The target is an excisionase family DNA binding protein from Burkholderiaceae.

Target sequence: MTVEEAAKYLFVSRSHIRVLLASGTLLEVLPGNPLGEVEVEVASVQAYRERLDAARRAWLDAQTEDNDPVRSQVLRRPPPDDS

Starting antibody Fv, with heavy (HC) and light (LC) chains each numbered sequentially: VH: DVHLQESGPGLVKPSQSLSLTCYVTGYSITSDYILTWIRQFPGNKLEWMGYIEFFGVTSYNPSLKNRISITRDTSKNQFFLKLNSVTAEDTASYYCAALGDDDGILEDYWGQGTTLTVSS VL: QIVLTQSPAIMSASPGEKVTLTCSASSTIKNNNIYWYQQKPGSSPKLWIYSAFKLASGVPARFSGSGSGTSYSLTISSLEAEDGASYFCHQNNNDLWTFGGGTKLEIK

A model of the two together, with the target as the first chain:
């Protein structure tokens, strides 16, 4: 998939996708075209999506134990840090 | 300007826990940067410890996985390293760093590093 | 685990010389996953080359990266005194980030 398609699939900016590629979290399809757009390996995008969904679910379970309705509205964004 | 600065105890006894804070100014840690801890041993060998990315997803070096925790406080714009059960082999300079993208060009920012000594 | 080997550990060269630093991997690495860091004494490392070939922000054009598979290089086309530093290769495959042992480049 393209960087644009990965960004849409994950609901993030293209800049986020480039940083995830730089960290090795997402993998580029090679060989690349120097004049073409970067392609992202679909399997790496799906694996990251599963990690993200698991993190959000764990955060949601902790919030559900607290039974705070206001905190439920935060689930439209990434969970906050517990630090 | 983006600036990172490590803060920690300098000296820790064996078997105790190491706790470090990275203070970040000039950008929000909830933006599109990956926040990383890297250490450098005597003799200059570098070791990646782990990172926390902008959604709070963590990744850790498997050699540290049972001892390490990386967390953040987005309201204070800070992120943290905790390393349990330290030994003399954990004596190193500890760096926090941020990796990001500026219009398709990768950029990094590093703290100046803080030396941690584990005294046996 | 991918092991990155940089040899020699110390290299000396004079201003104006072409210098090539090497990084060998224990197994094949995708080019996007090879990075180079420069570190001057008393300073933190700084990203120098990313995705094997691309210069990081502020890196002089005399630097270039090359390689594929298990063999990668950083080249300085005409050495300048300010280039004296330690250079580390780094890989960030999906499993583990690892660094090479570094090459210290000394200016004669």

All structures and binding changes here are computed predictions, not laboratory measurements.

Problem: HC Tyr51 packs against target Ser23 and hydrogen-bonds to Thr25, while HC Leu106 touches target Ala22. What do Tyr51Arg and Leu106Ile do?

Solution: The variant ranks about level, so the parent sequence stays. Both the Thr25 bond and the Ala22 contact survive. The arginine sits near the like-charged target Arg51, which may offset new hydrogen bonds nearby.

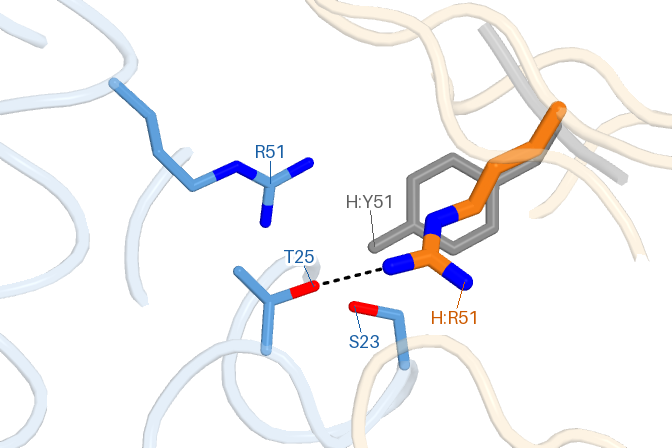
HC Tyr51Arg near target Ser23, Thr25 and Arg51, with the old side chain gray, the new orange and target residues blue. The close-ups each come from a single predicted structure, whose polar contacts are dashed; a bond that most other predictions lack is treated as absent in the text.

Problem: HC Ile52 has no steady target contact, and LC Tyr35 packs against target Ala22 and bonds to its backbone. How do HC Ile52Lys and LC Tyr35Ala fare?

Solution: The prediction hardly changes, and neither is kept. Both new residues lack steady contacts, but the pose shifts and HC Asp32 bonds to target Ser13, perhaps compensating.

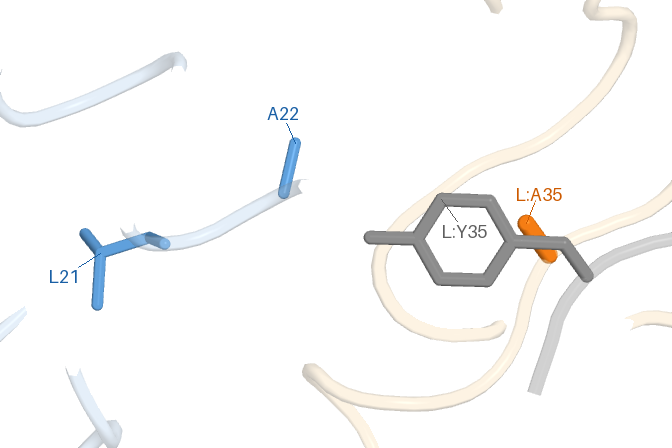
LC Tyr35Ala beside target Leu21 and Ala22.

Problem: HC Asp32 rests against target Ser15 and His16, and HC Phe55 against target Val12 and Leu52. What follows from Asp32His and Phe55Ile?

Solution: This round is a tie, leaving the parent sequence in place. The histidine adds hydrogen bonds to target Asp82, while the smaller isoleucine loses Val12. The effects may cancel.

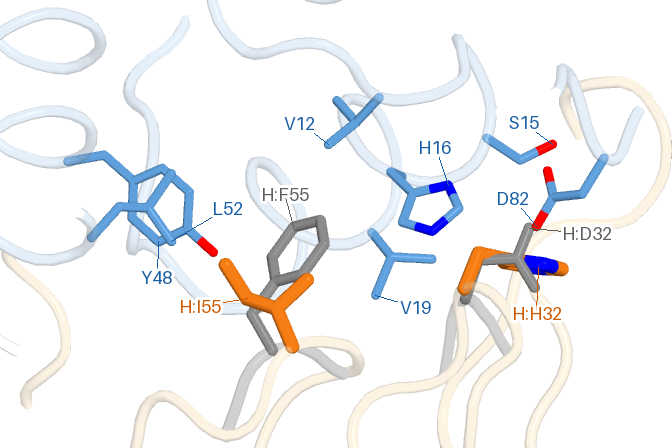
HC Asp32His and Phe55Ile with target Val12, Ser15, His16, Leu52 and Asp82.

Problem: HC Ile34 packs against target Val19, and HC Gly104 grazes target Arg18. What about Ile34Val with Gly104Leu?

Solution: The pair ranks far lower and is dropped. No reliable pose emerges, so the cause is uncertain: valine may weaken hydrophobic packing, or leucine may crowd a loop that needs glycine.

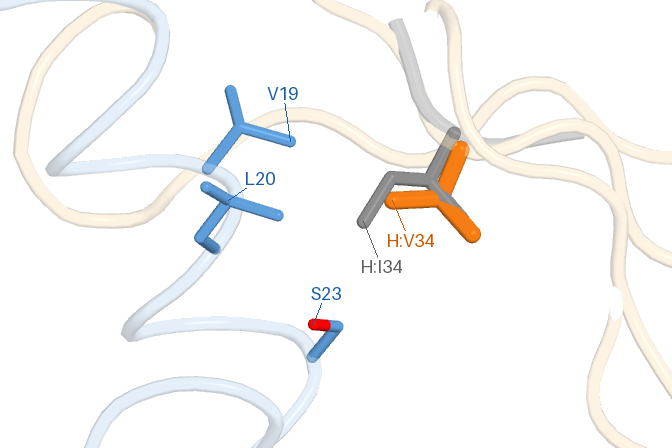
HC Ile34Val overlaid on the parent pose, near target Val19, Leu20 and Ser23.

Problem: HC Tyr33 makes no lasting target contact, while HC Phe55 lies against target Val12 and Leu52. How do Tyr33Val and Phe55Tyr compare?

Solution: They come out ahead in the prediction and enter the parent sequence. Tyr55 keeps both contacts and adds target His16, although HC Phe54 loses its packing. A ring with a polar tip plausibly suits this partly polar patch, but Val33 could contribute indirectly.

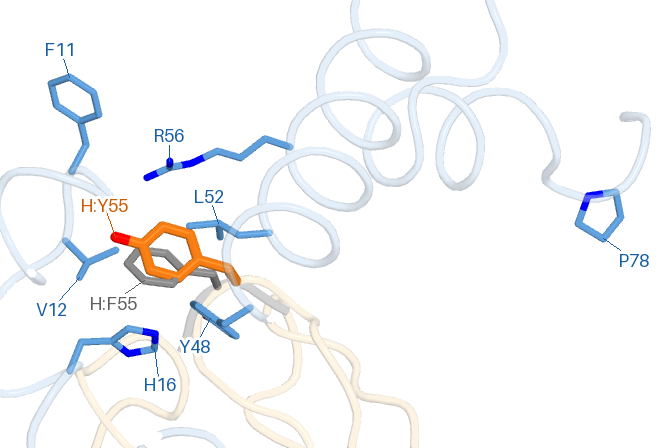
HC Phe55Tyr among target Val12, His16 and Leu52.

Problem: HC Phe54 now only brushes target His16, and LC Lys54 has no steady contact. Do HC Phe54Asn and LC Lys54Tyr matter?

Solution: The ranking holds about steady, and both are set aside. Asn54 still just brushes His16 and the tyrosine finds no partner, suggesting that the phenylalanine ring is dispensable.

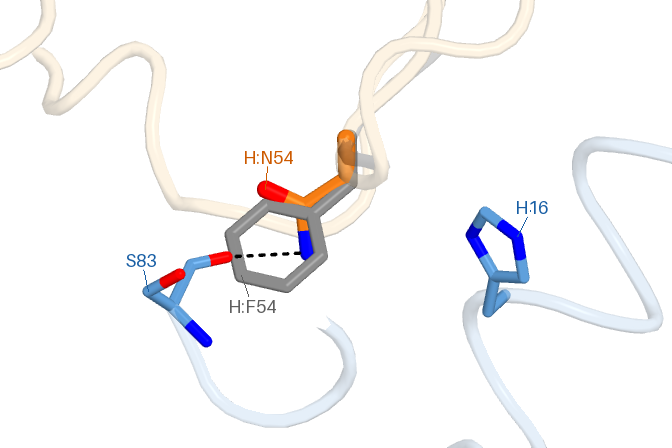
HC Phe54Asn near target His16 and Ser83.

Problem: HC Tyr55 touches target Val12, His16 and Leu52, and HC Leu106 meets target Ala22. What happens with Tyr55Met and Leu106Tyr?

Solution: The variant comes out behind and is discarded. In a shifted pose, Tyr106 keeps Ala22, but Met55 misses His16. Losing the ring may be the cost, though added bulk at 106 could share the blame.

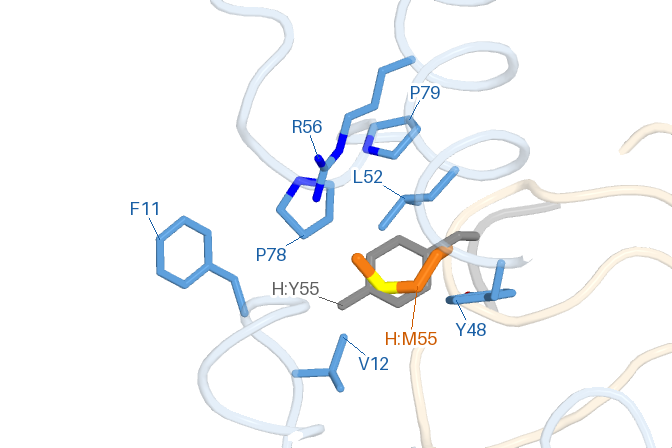
HC Tyr55Met near target Val12, Tyr48 and Leu52.

Problem: HC Asp32 bonds to target Ser13 and packs against Ser15 and His16, which HC Phe54 skims. Where do Asp32Gly and Phe54Gly lead?

Solution: This design ranks higher and becomes the parent sequence. The pose shifts, and Gly32 bonds through its backbone to target Asp82. HC Tyr55 gains a bond to the target Ser13 backbone, HC Tyr51 trades target Thr25 for Arg51, and HC Leu99 reaches target Val19. Removing two side chains probably lets the loops settle differently.

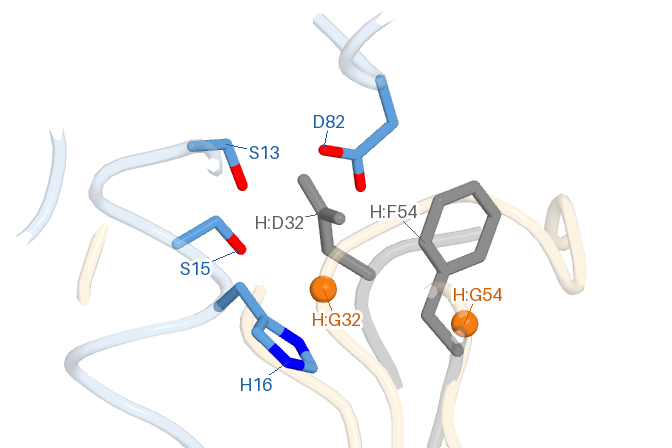
HC Asp32Gly and Phe54Gly with target Ser13, Ser15, His16 and Asp82.

Problem: HC Ser59 lightly touches target Arg51, and HC Leu99 packs against target Val19. What is the effect of Ser59Lys and Leu99Pro?

Solution: The design falls far behind, with no dependable pose, and the parent sequence stands. Lysine might repel Arg51, while proline could distort CDR-H3 and remove a hydrophobic contact.

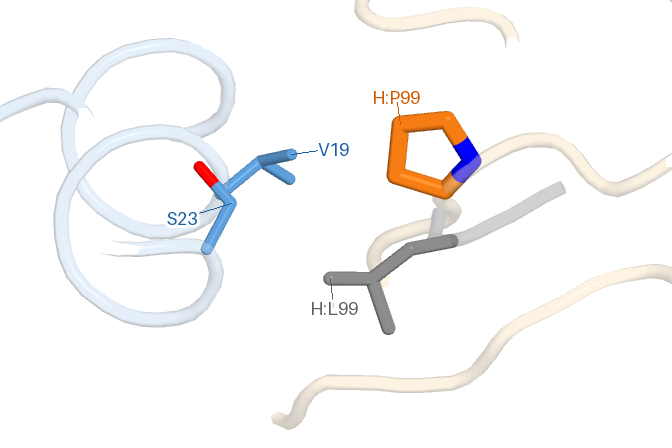
HC Leu99Pro beside target Val19 and Ser23.

Problem: HC Tyr51 bonds to target Arg51, and HC Val57 nestles against target Tyr48, Arg51 and Leu52. How do Tyr51Lys and Val57Tyr perform?

Solution: They rank much lower and are not kept. The pose shifts, Lys51 bonds to target Thr25, and Tyr57 holds only Arg51. Since arginine at HC 51 was tolerated in an earlier parent sequence, the bulky Tyr57 is the likelier cause.

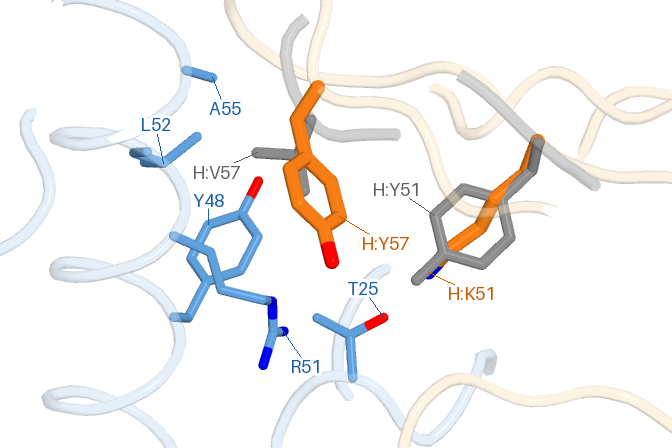
HC Tyr51Lys and Val57Tyr near target Thr25, Tyr48, Arg51 and Leu52.

Problem: HC Asp101 hydrogen-bonds to target Ser15 and forms a salt bridge with Arg18. LC Tyr35 now bonds to the backbone of target Ala22, Ser23 and Gly24. What of HC Asp101Tyr with LC Tyr35Thr?

Solution: The prediction puts them far behind, so both are dropped. Tyr101 merely packs against target Arg18 and Val19, and Thr35 has no steady contact. The lost charge pair is a likely cause. Removing Tyr35 was tolerated earlier, but it made fewer bonds then.

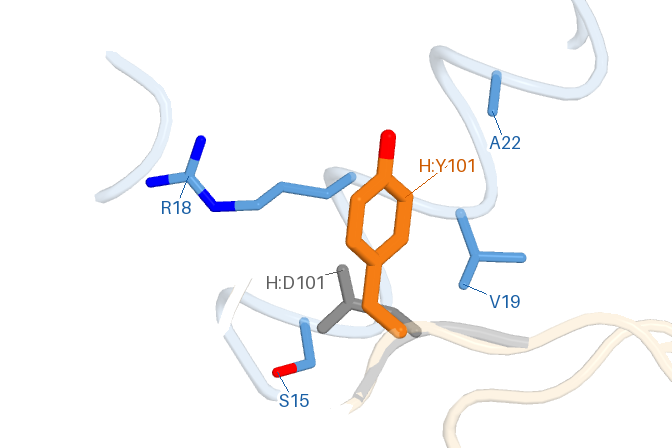
HC Asp101Tyr with target Ser15, Arg18 and Val19.

Problem: HC Ser31 contacts target Asp82, while HC Glu53 packs against and bonds to target His16 and Tyr48. What do Ser31Gly and Glu53Asp bring?

Solution: The pair comes out ahead and joins the parent sequence. Gly31 bonds through its backbone to His16, Asp53 keeps both hydrogen bonds, and HC Ile34 gains target Leu20. Shorter residues may allow a closer fit, though neither mutation is tested alone.

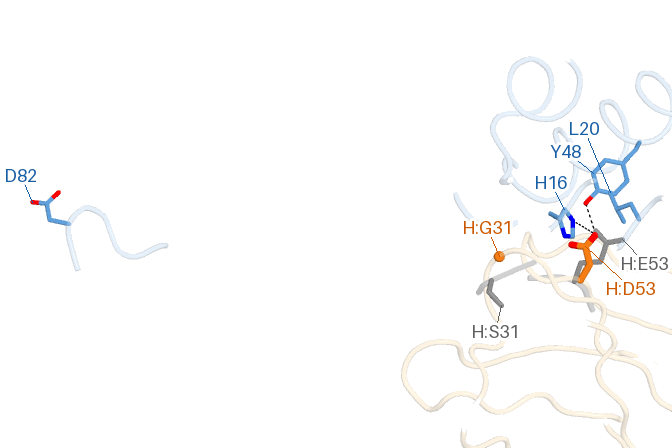
HC Ser31Gly and Glu53Asp near target His16, Leu20, Tyr48 and Asp82.

Problem: HC Val57 still meets target Tyr48, Arg51 and Leu52, and HC Asp101 holds target Ser15 and Arg18. How do Val57Ile and Asp101Asn rank?

Solution: Far lower, leaving the parent sequence unchanged. Ile57 keeps all three contacts, whereas Asn101 loses the salt bridge and the Ser15 bonds. Asparagine resembles aspartate in size, which points to the missing negative charge.

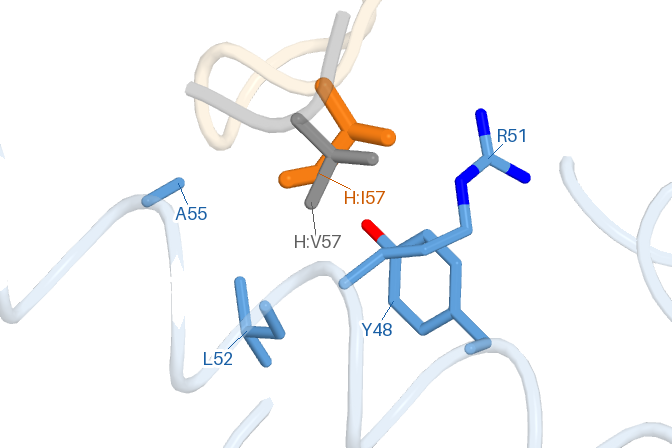
HC Val57Ile against target Tyr48, Arg51 and Leu52.

Problem: HC Gly54 sits at the edge of target His16, and HC Val57 lies against target Tyr48, Arg51 and Leu52. What comes of Gly54Thr and Val57Tyr?

Solution: The variant ranks far lower and is discarded, with no trustworthy pose to inspect. Tyr57 again accompanies a large drop, suggesting crowding, although threonine could also strain the loop.

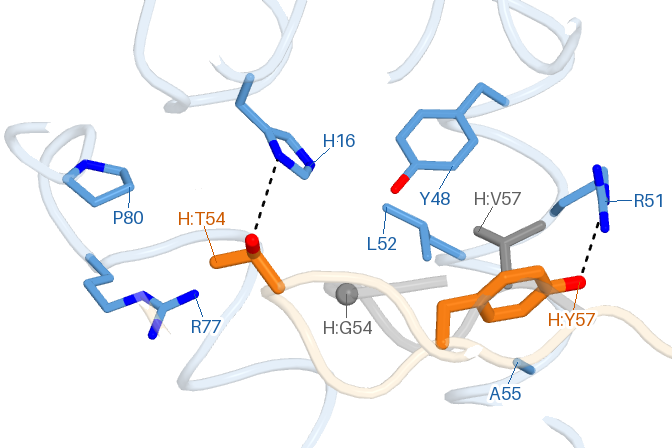
HC Gly54Thr and Val57Tyr with target His16, Tyr48, Arg51 and Leu52.

Problem: HC Tyr55 packs against target Val12 and His16 and bonds to the Ser13 backbone, while HC Gly104 grazes target Arg18. What do Tyr55Val and Gly104Trp change?

Solution: They come out far behind and are not adopted. The antibody takes a different pose, with Val55 on target Tyr48, Arg51 and Leu52, and Trp104 on target Pro78. Both the lost tyrosine anchor and the bulk at 104 may disfavor the previous arrangement.

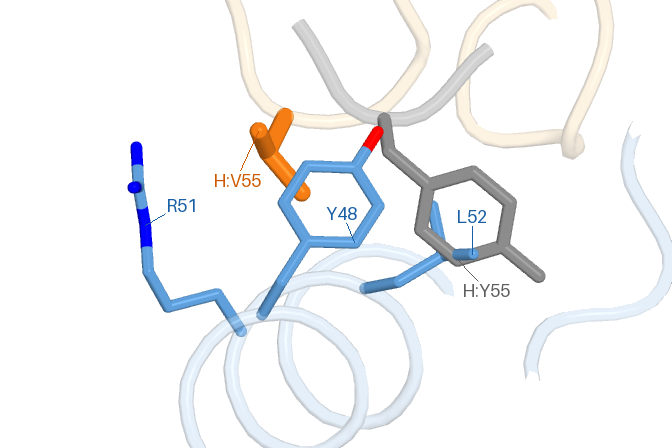
HC Tyr55Val near target Tyr48, Arg51 and Leu52, with the parent overlaid on the variant's pose.

The best design overall carries HC Ser31Gly, Asp32Gly, Tyr33Val, Glu53Asp, Phe54Gly and Phe55Tyr. It ranks far higher than the start, with a confidently predicted interface.

Final sequence: VH: DVHLQESGPGLVKPSQSLSLTCYVTGYSITGGVILTWIRQFPGNKLEWMGYIDGYGVTSYNPSLKNRISITRDTSKNQFFLKLNSVTAEDTASYYCAALGDDDGILEDYWGQGTTLTVSS VL: QIVLTQSPAIMSASPGEKVTLTCSASSTIKNNNIYWYQQKPGSSPKLWIYSAFKLASGVPARFSGSGSGTSYSLTISSLEAEDGASYFCHQNNNDLWTFGGGTKLEIK

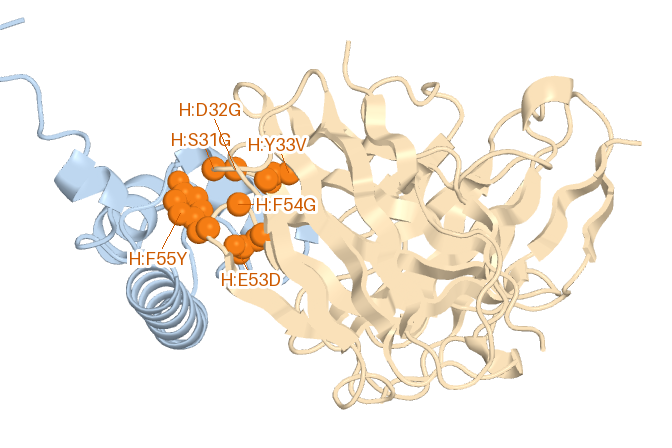
The final complex, with the target pale blue, the binder pale orange and the mutated side chains as orange spheres.

The predictions favor a binder that pairs an acid, HC Asp101, with target Ser15 and Arg18, and a short acid, HC Asp53, with target His16 and Tyr48. They favor tyrosine at HC 55 against target Val12, Ser13 and His16, and a compact hydrophobic residue at HC 57 against target Tyr48, Arg51 and Leu52. Glycines at HC 31, 32 and 54 appear to make room around His16.

Aliphatic HC Ile34, Leu99 and Leu106 cover target Val19, Leu20, Ala22 and Ser23. LC Tyr35 bonds to the neighboring target backbone, while LC Lys30 and Asp95 form salt bridges with target Glu41 and Arg51, although these two are never varied.

Because the mutations come in pairs, individual blame remains an inference. Still, the predictions argue against neutralizing HC Asp101, placing tyrosine at HC 57, adding bulk at HC 104 or putting proline at HC 99.